# A nanobody against dihydroorotate dehydrogenase from Candidatus Pelagibacterales

The nanobody covers a mixed surface on this dihydroorotate dehydrogenase sequence, which may represent a single domain. The site combines the target's N-terminus, exposed aromatic and aliphatic side chains, several aspartates and a lysine-bearing loop. All structures and effects described here come from computational predictions assessed at the interface, and none is measured.

Target sequence: MNFDFVYKICTKSEWSEAKQNNVFKGTALDLKDGYIHFSDKDQVKQTLNKFYINQTNLIILKVDALKLKNLVWEQSTDGNMFPHLYSDLDLDFVVKEYMIDLKDDGKHNLPDEL

Starting nanobody: EVQLVESGGGLVQAGGSLRLSCAASGFTSNEYLAYWYRQAPGKEREWVAAISDTGRTGYADSVKGRFTISRDNSKNTVYLQMNSLKPEDTAVYYCNVVVKSSSLRYYSYWGQGTQVTVSS

Numbering is sequential along each chain and follows no antibody scheme. Every change is in the binder, and each trial is compared with the parent, the best design up to that point.

## Trial 1: R to F at position 56

This CDR2 change brings a large predicted loss. The parent's R56 forms a salt bridge with target D64 and lies against target D4 and L66. Phenylalanine puts an uncharged, rigid ring beside two acids, which may suit them poorly, but the variant has no reliable pose to check.

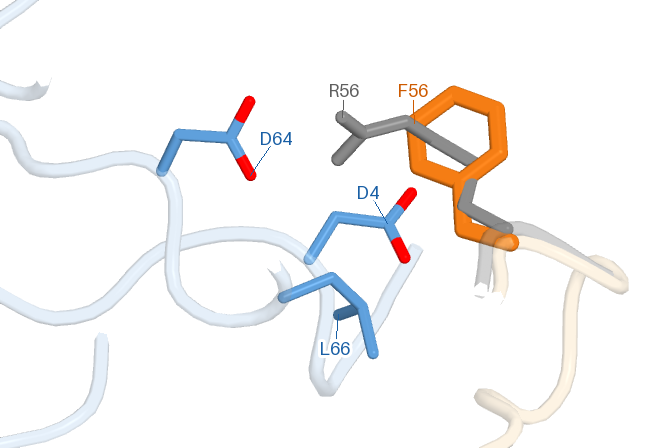
R to F at position 56 near target D4, D64 and L66, with the old side chain gray, the new one orange and target residues blue. Throughout, dashed lines are the polar contacts of just the one model drawn; the text goes by what most predictions agree on, which may be fewer bonds.

## Trial 2: Y to L at position 35, S to D at position 52

The modelled interface deteriorates sharply, leaving the binder's placement uncertain. In the parent, Y35 of CDR1 stacks against and hydrogen-bonds to target W73, while S52 of CDR2 hydrogen-bonds to target D4. Leucine cannot make the first bond, and aspartate could repel D4. Either may be responsible.

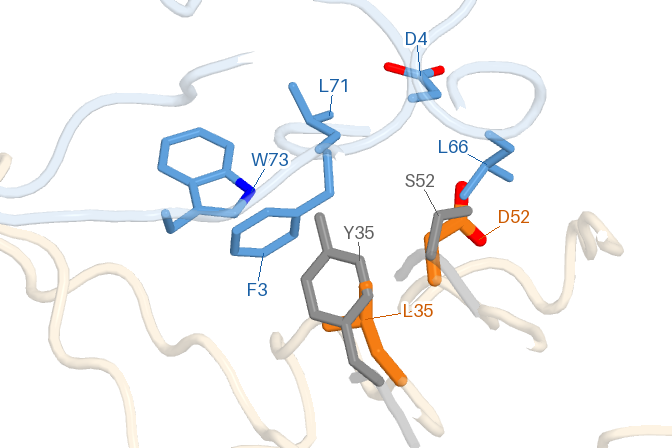
Y to L at position 35 and S to D at position 52, with target F3, D4, L66, L71 and W73.

## Trial 3: L to I at position 33, G to N at position 58

Together these changes are expected to enhance affinity. In CDR1, I33 keeps leucine's contact with target F3 but gives up target W73. In CDR2, where glycine only grazed target L66, N58 rests against it and hydrogen-bonds to its backbone. Binder K100 also reaches F3. The new bond is a plausible cause, though neither change is isolated. Both carry forward.

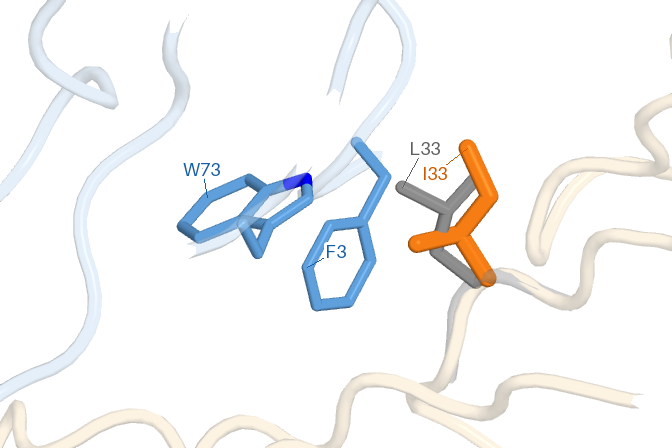
L to I at position 33, beside target F3 and W73.

## Trial 4: Y to L at position 35, R to K at position 105, Y to E at position 106

The result is a steep predicted loss, with no dependable pose. In the parent's CDR3, R105 hydrogen-bonds to the backbone of target G79, and Y106 nestles among target F3, D40, Q43, W73 and M81. Glutamate would put negative charge into this partly hydrophobic pocket, next to an acid. Binder Y35 is also gone, so the cause is unresolved.

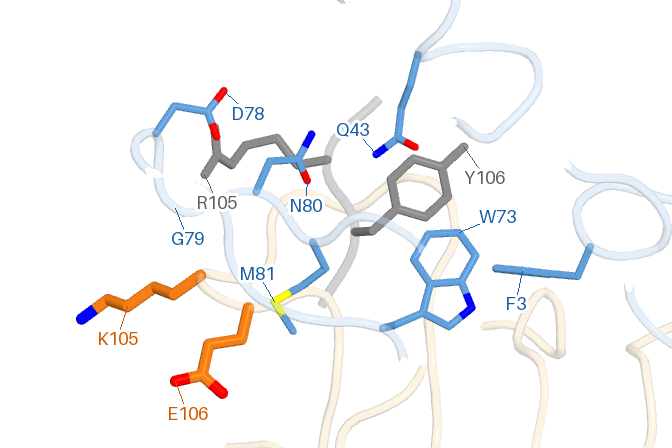
R to K at position 105 and Y to E at position 106, overlaid on the parent's pose near target F3, W73, G79, N80 and M81.

## Trial 5: Y to M at position 35, N to D at position 58, K to R at position 100

This set is expected to reduce affinity greatly, and the binder cannot be placed with confidence. Methionine lacks the ring and hydroxyl that Y35 presents to target W73. Aspartate lacks the amide donor that N58 can offer the target L66 backbone. Arginine at least retains the charge that pairs K100 with target D42.

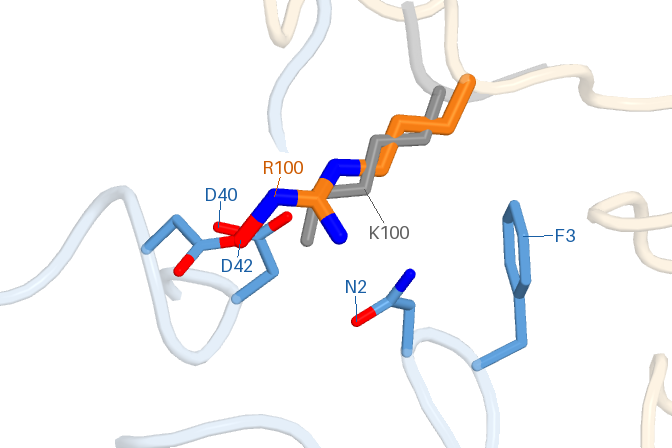
K to R at position 100, with target N2, F3, D40 and D42.

## Trial 6: D to S at position 53

The modelled interface deteriorates. Although D53 in CDR2 sits near the like charge of target D4, it hydrogen-bonds to the backbone of target M1 and N2 and leans on target F3. Serine merely brushes those three residues. Binder R56 gains a salt bridge to D4, but Y35 loses its bond to target W73. Relieving the repulsion apparently does not repay the lost bonds.

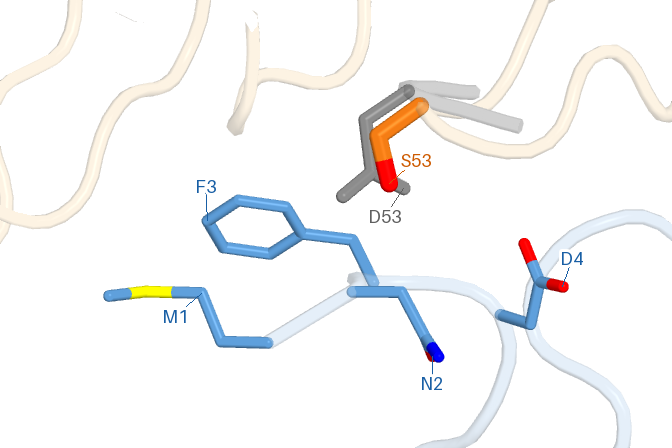
D to S at position 53, beside target M1, N2, F3 and D4.

## Trial 7: I to L at position 33, D to I at position 53, Y to S at position 106

A large predicted loss follows, and no pose is trustworthy. Position 33, against target F3, returns to its starting residue. Isoleucine cannot reproduce the bonds from D53 to the target's N-terminal backbone, and serine would probably leave much of the pocket between target F3, W73 and M81 empty.

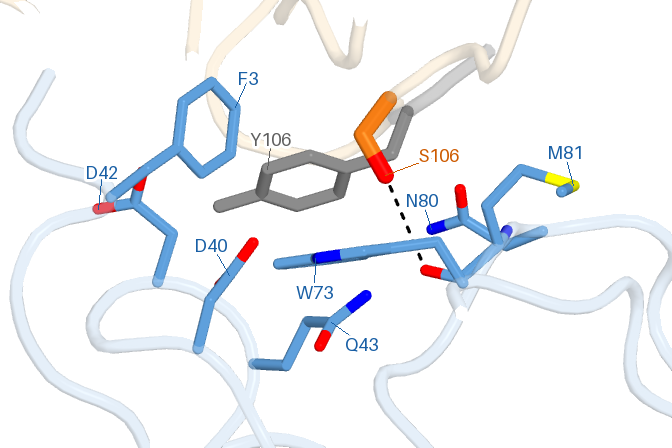
Y to S at position 106, among target F3, D40, Q43, W73 and M81.

## Trial 8: D to I at position 53

On its own, this change is expected to reduce affinity severely, again without a credible pose. It could therefore account for the previous result. Isoleucine fares worse than serine here, perhaps because a branched hydrophobic group crowds the target backbone at M1 and N2 while offering no hydrogen bond.

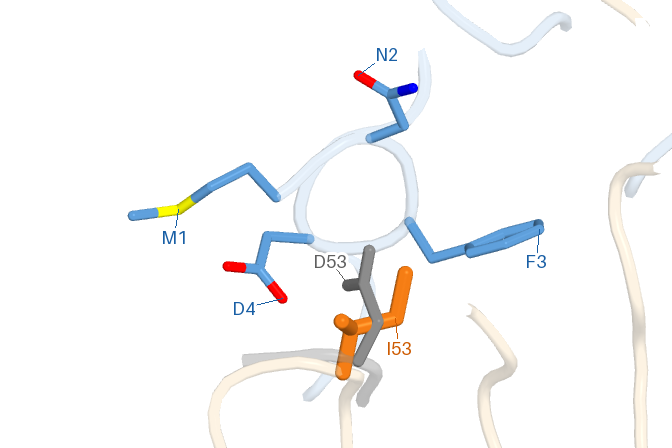
D to I at position 53, next to target M1, N2, F3 and D4.

## Trial 9: Y to D at position 35, Y to E at position 107

The pair gives a predicted loss. Binder D35 finds no stable partner where tyrosine engaged target W73, while CDR3 position 107 only skims target M81 before and after. Binder Y37 loses its bond to the target L71 backbone, and K100 and R105 lose packing on target D42 and N80. The contacts point to position 35 as the likelier cause.

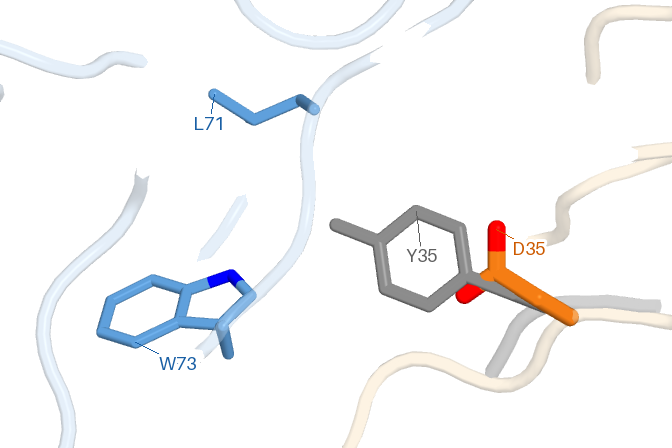
Y to D at position 35, with target L71 and W73.

## Trial 10: D to S at position 53, Y to I at position 106, S to A at position 108

The modelled interface improves. Binder I106 touches the same five pocket residues as tyrosine. It gives up the hydrogen bond to target D40, keeps its backbone bond to target N80 and adds one to the target M81 backbone. Nearby, A108 settles against M81, which serine only grazed.

Binder S53 scarcely reaches target N2, and T54 loses its bond to target D4. Since S53 alone was unfavorable, the gain probably comes from a closer hydrophobic fit in CDR3, though the two changes there cannot be separated. All three enter the parent.

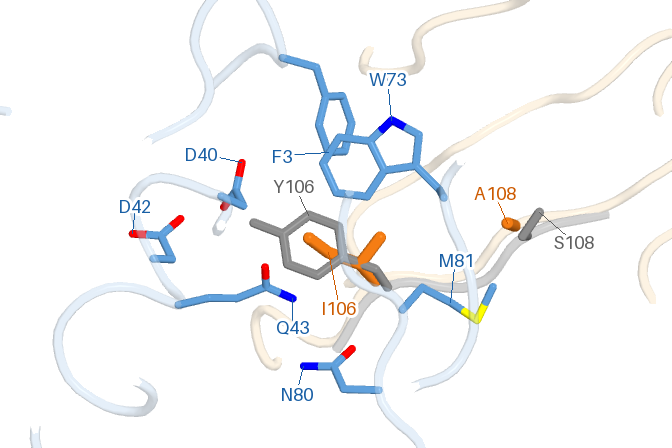
Y to I at position 106 and S to A at position 108, with target F3, D40, Q43, W73, N80 and M81.

## Trial 11: Y to D at position 35, R to Y at position 56, R to H at position 105

These changes produce a heavy predicted loss and no well-defined complex. They replace the side chains that engage target W73, D64 and the G79 backbone, respectively. An aromatic residue at position 56 again accompanies a poor result, but here it has two other changes alongside it.

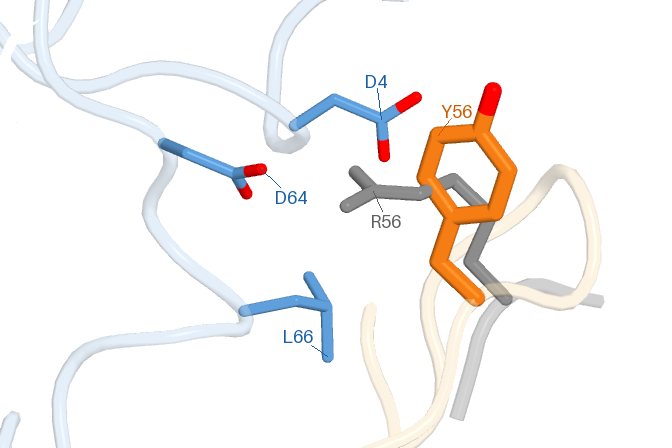
R to Y at position 56, near target D4, D64 and L66.

## Trial 12: A to V at position 50, N to V at position 58

Affinity is expected to fall. Both CDR2 valines press against target L66, which A50 hardly reached, but V58 cannot make asparagine's hydrogen bond to that residue's backbone. Extra hydrophobic contact seems a poor exchange for this bond, although crowding by V50 is also possible.

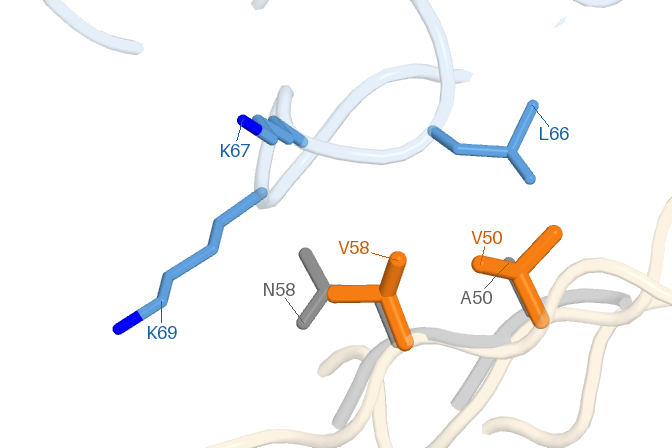
A to V at position 50 and N to V at position 58, with target L66, K67 and K69.

## Trial 13: I to V at position 33, R to L at position 56, K to N at position 100

The modelled interface deteriorates badly, and the pose becomes unreliable. The parent's K100 forms salt bridges with target D40 and D42, and R56 with target D64. The replacements remove both positive charges facing an acidic surface, while valine shortens the side chain against target F3.

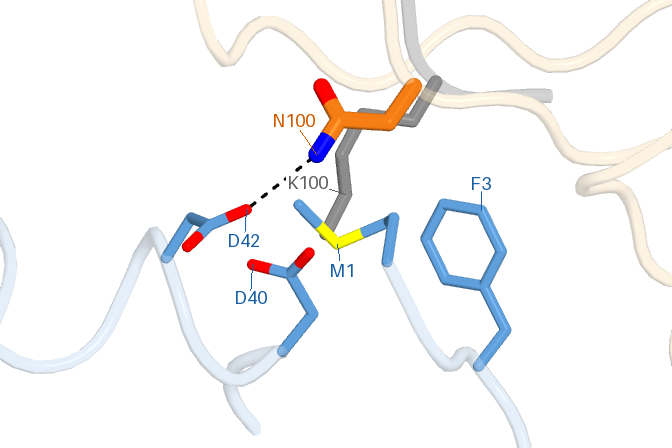
K to N at position 100, with target M1, F3, D40 and D42.

## Trial 14: V to F at position 99

This CDR3 change yields a predicted gain and is kept. Like valine, phenylalanine makes only glancing contact with target F3, and packing on target M1 passes from binder K100 to T54. These contacts do not explain the gain; an effect on loop shape is possible.

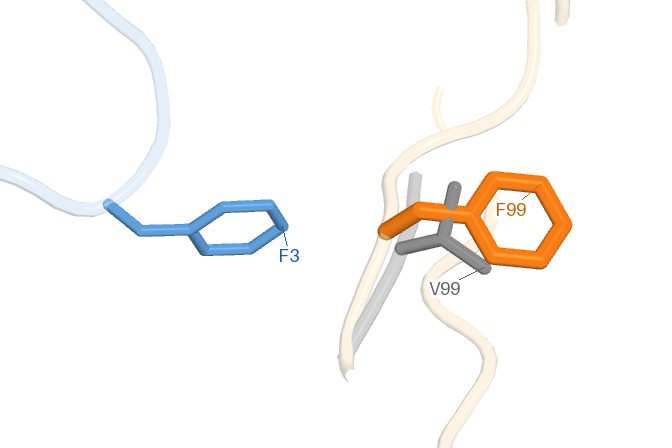
V to F at position 99, near target F3.

## Trial 15: A to D at position 50

The predicted loss is large. Alanine lies just at the edge of target L66, and aspartate makes only marginal contact with target L68. Framework W47 loses its bond to the target K69 backbone, while binder N58 and I106 lose packing on target L66 and Q43. An unpaired charge beside leucines probably disturbs how the binder sits.

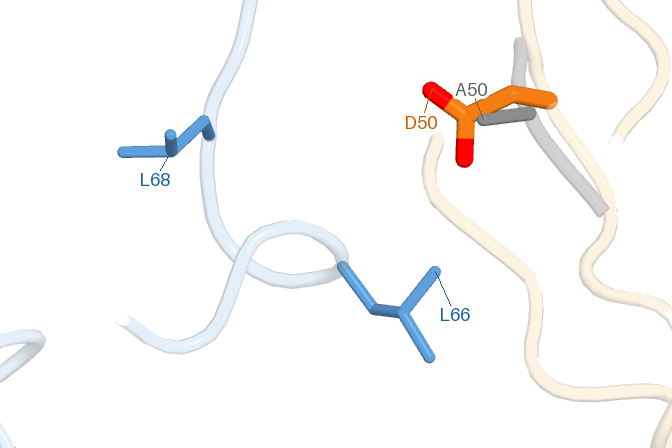
A to D at position 50, beside target L66 and L68.

## Trial 16: I to T at position 33, I to L at position 106

The modelled interface deteriorates markedly. Binder T33 still meets target F3, but with a smaller, more polar side chain. L106 bonds to target N80 through its backbone and keeps most pocket contacts, yet misses target M81. Binder W47 loses its bond to target K69, and a new salt bridge from R56 to target D4 does not compensate. Hydrophobic fit may suffer at either position.

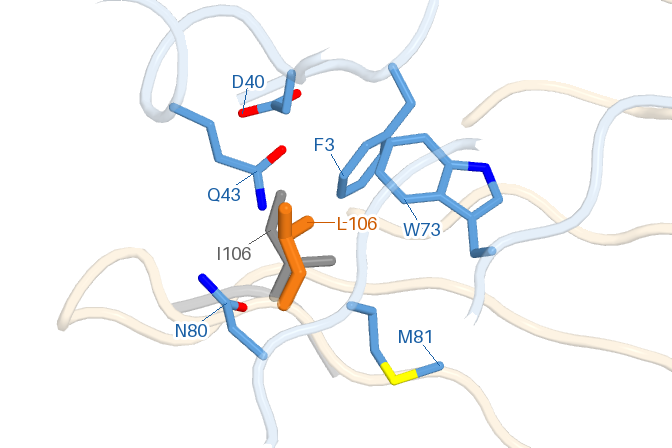
I to L at position 106, among target F3, D40, Q43, W73, N80 and M81.

## Trial 17: T to M at position 57

Predicted affinity is essentially unchanged, and the parent stays. Both side chains at this CDR2 position only skirt target L66, so the longer one adds little. Neighboring binder N58 loses its packing on L66 without evident cost.

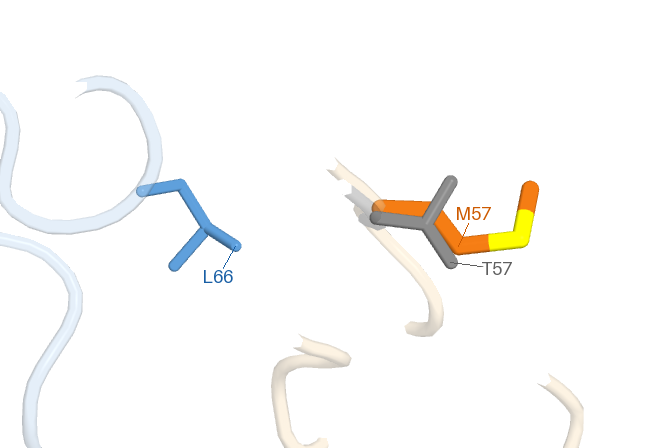
T to M at position 57, near target L66.

## Trial 18: F to V at position 99, S to G at position 101, L to G at position 104

The modelled interface holds about level, and the changes are not adopted. Binder position 99 stays peripheral to target F3, and position 101 has no lasting contact either way. G104 gives up leucine's contact with target D42, while binder E31 gains one with target M1. Reverting F99 carries no net penalty here, so its benefit may depend on the surrounding loop.

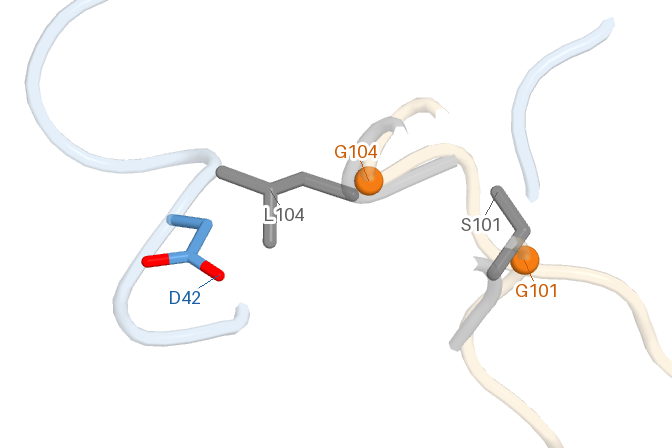
S to G at position 101 and L to G at position 104, with target D42.

## Trial 19: R to L at position 56, Y to R at position 59

No clear predicted gain or loss emerges, and the parent is retained. Binder L56 forfeits the salt bridge to target D64 and only grazes target L66. Position 59 in CDR2 remains at the fringe of target K69. Binder W47 loses its bond to K69 and S52 its packing on L66, but K64 no longer sits near K69's like charge, which may offset this. The D64 bridge is thus dispensable in this context, suggesting that phenylalanine's problem in trial 1 involved shape as well as charge.

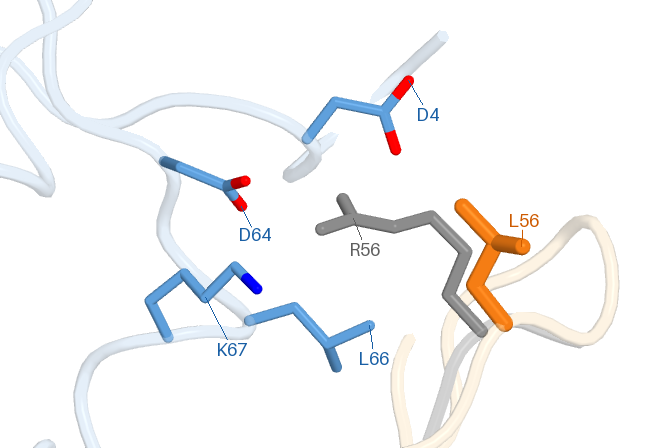
R to L at position 56, with target D4, D64, L66 and K67.

## The final design

The best design comes from trial 14 and carries I33, S53, N58, F99, I106 and A108. Its interface is confidently modelled, with a large predicted gain over the start.

Final nanobody: EVQLVESGGGLVQAGGSLRLSCAASGFTSNEYIAYWYRQAPGKEREWVAAISSTGRTNYADSVKGRFTISRDNSKNTVYLQMNSLKPEDTAVYYCNVVFKSSSLRIYAYWGQGTQVTVSS

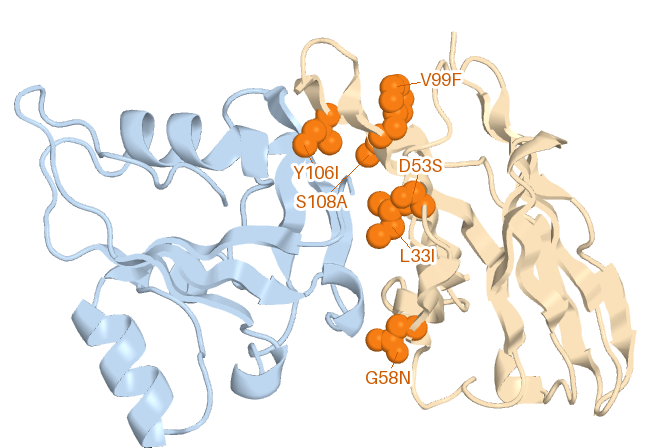
The final complex, with the target pale blue, the binder pale orange and side chains that differ from the start as orange spheres.

## What this target wants from a binder

The predictions favor hydrophobic cover over target F3, W73 and M81, supplied by binder I33, V98, I106 and A108. They also favor tyrosine at position 35, to pack against and hydrogen-bond to W73. Every variant lacking it fares worse, though all carry other changes.

Polar contacts surround this core. Binder N58, Y37 and W47 bond to the target backbone at L66, L71 and K69. Binder K100 pairs with target D40 and D42, and D61 with target K69. The framework contacts were never varied directly, and K100 only in combination.

The clearest things to avoid are aspartate at binder position 50, isoleucine at 53 and phenylalanine at 56, each a large predicted loss alone. Combined changes also argue against small polar or acidic residues at 106. Positions 57, 59, 101 and 104 appear more tolerant.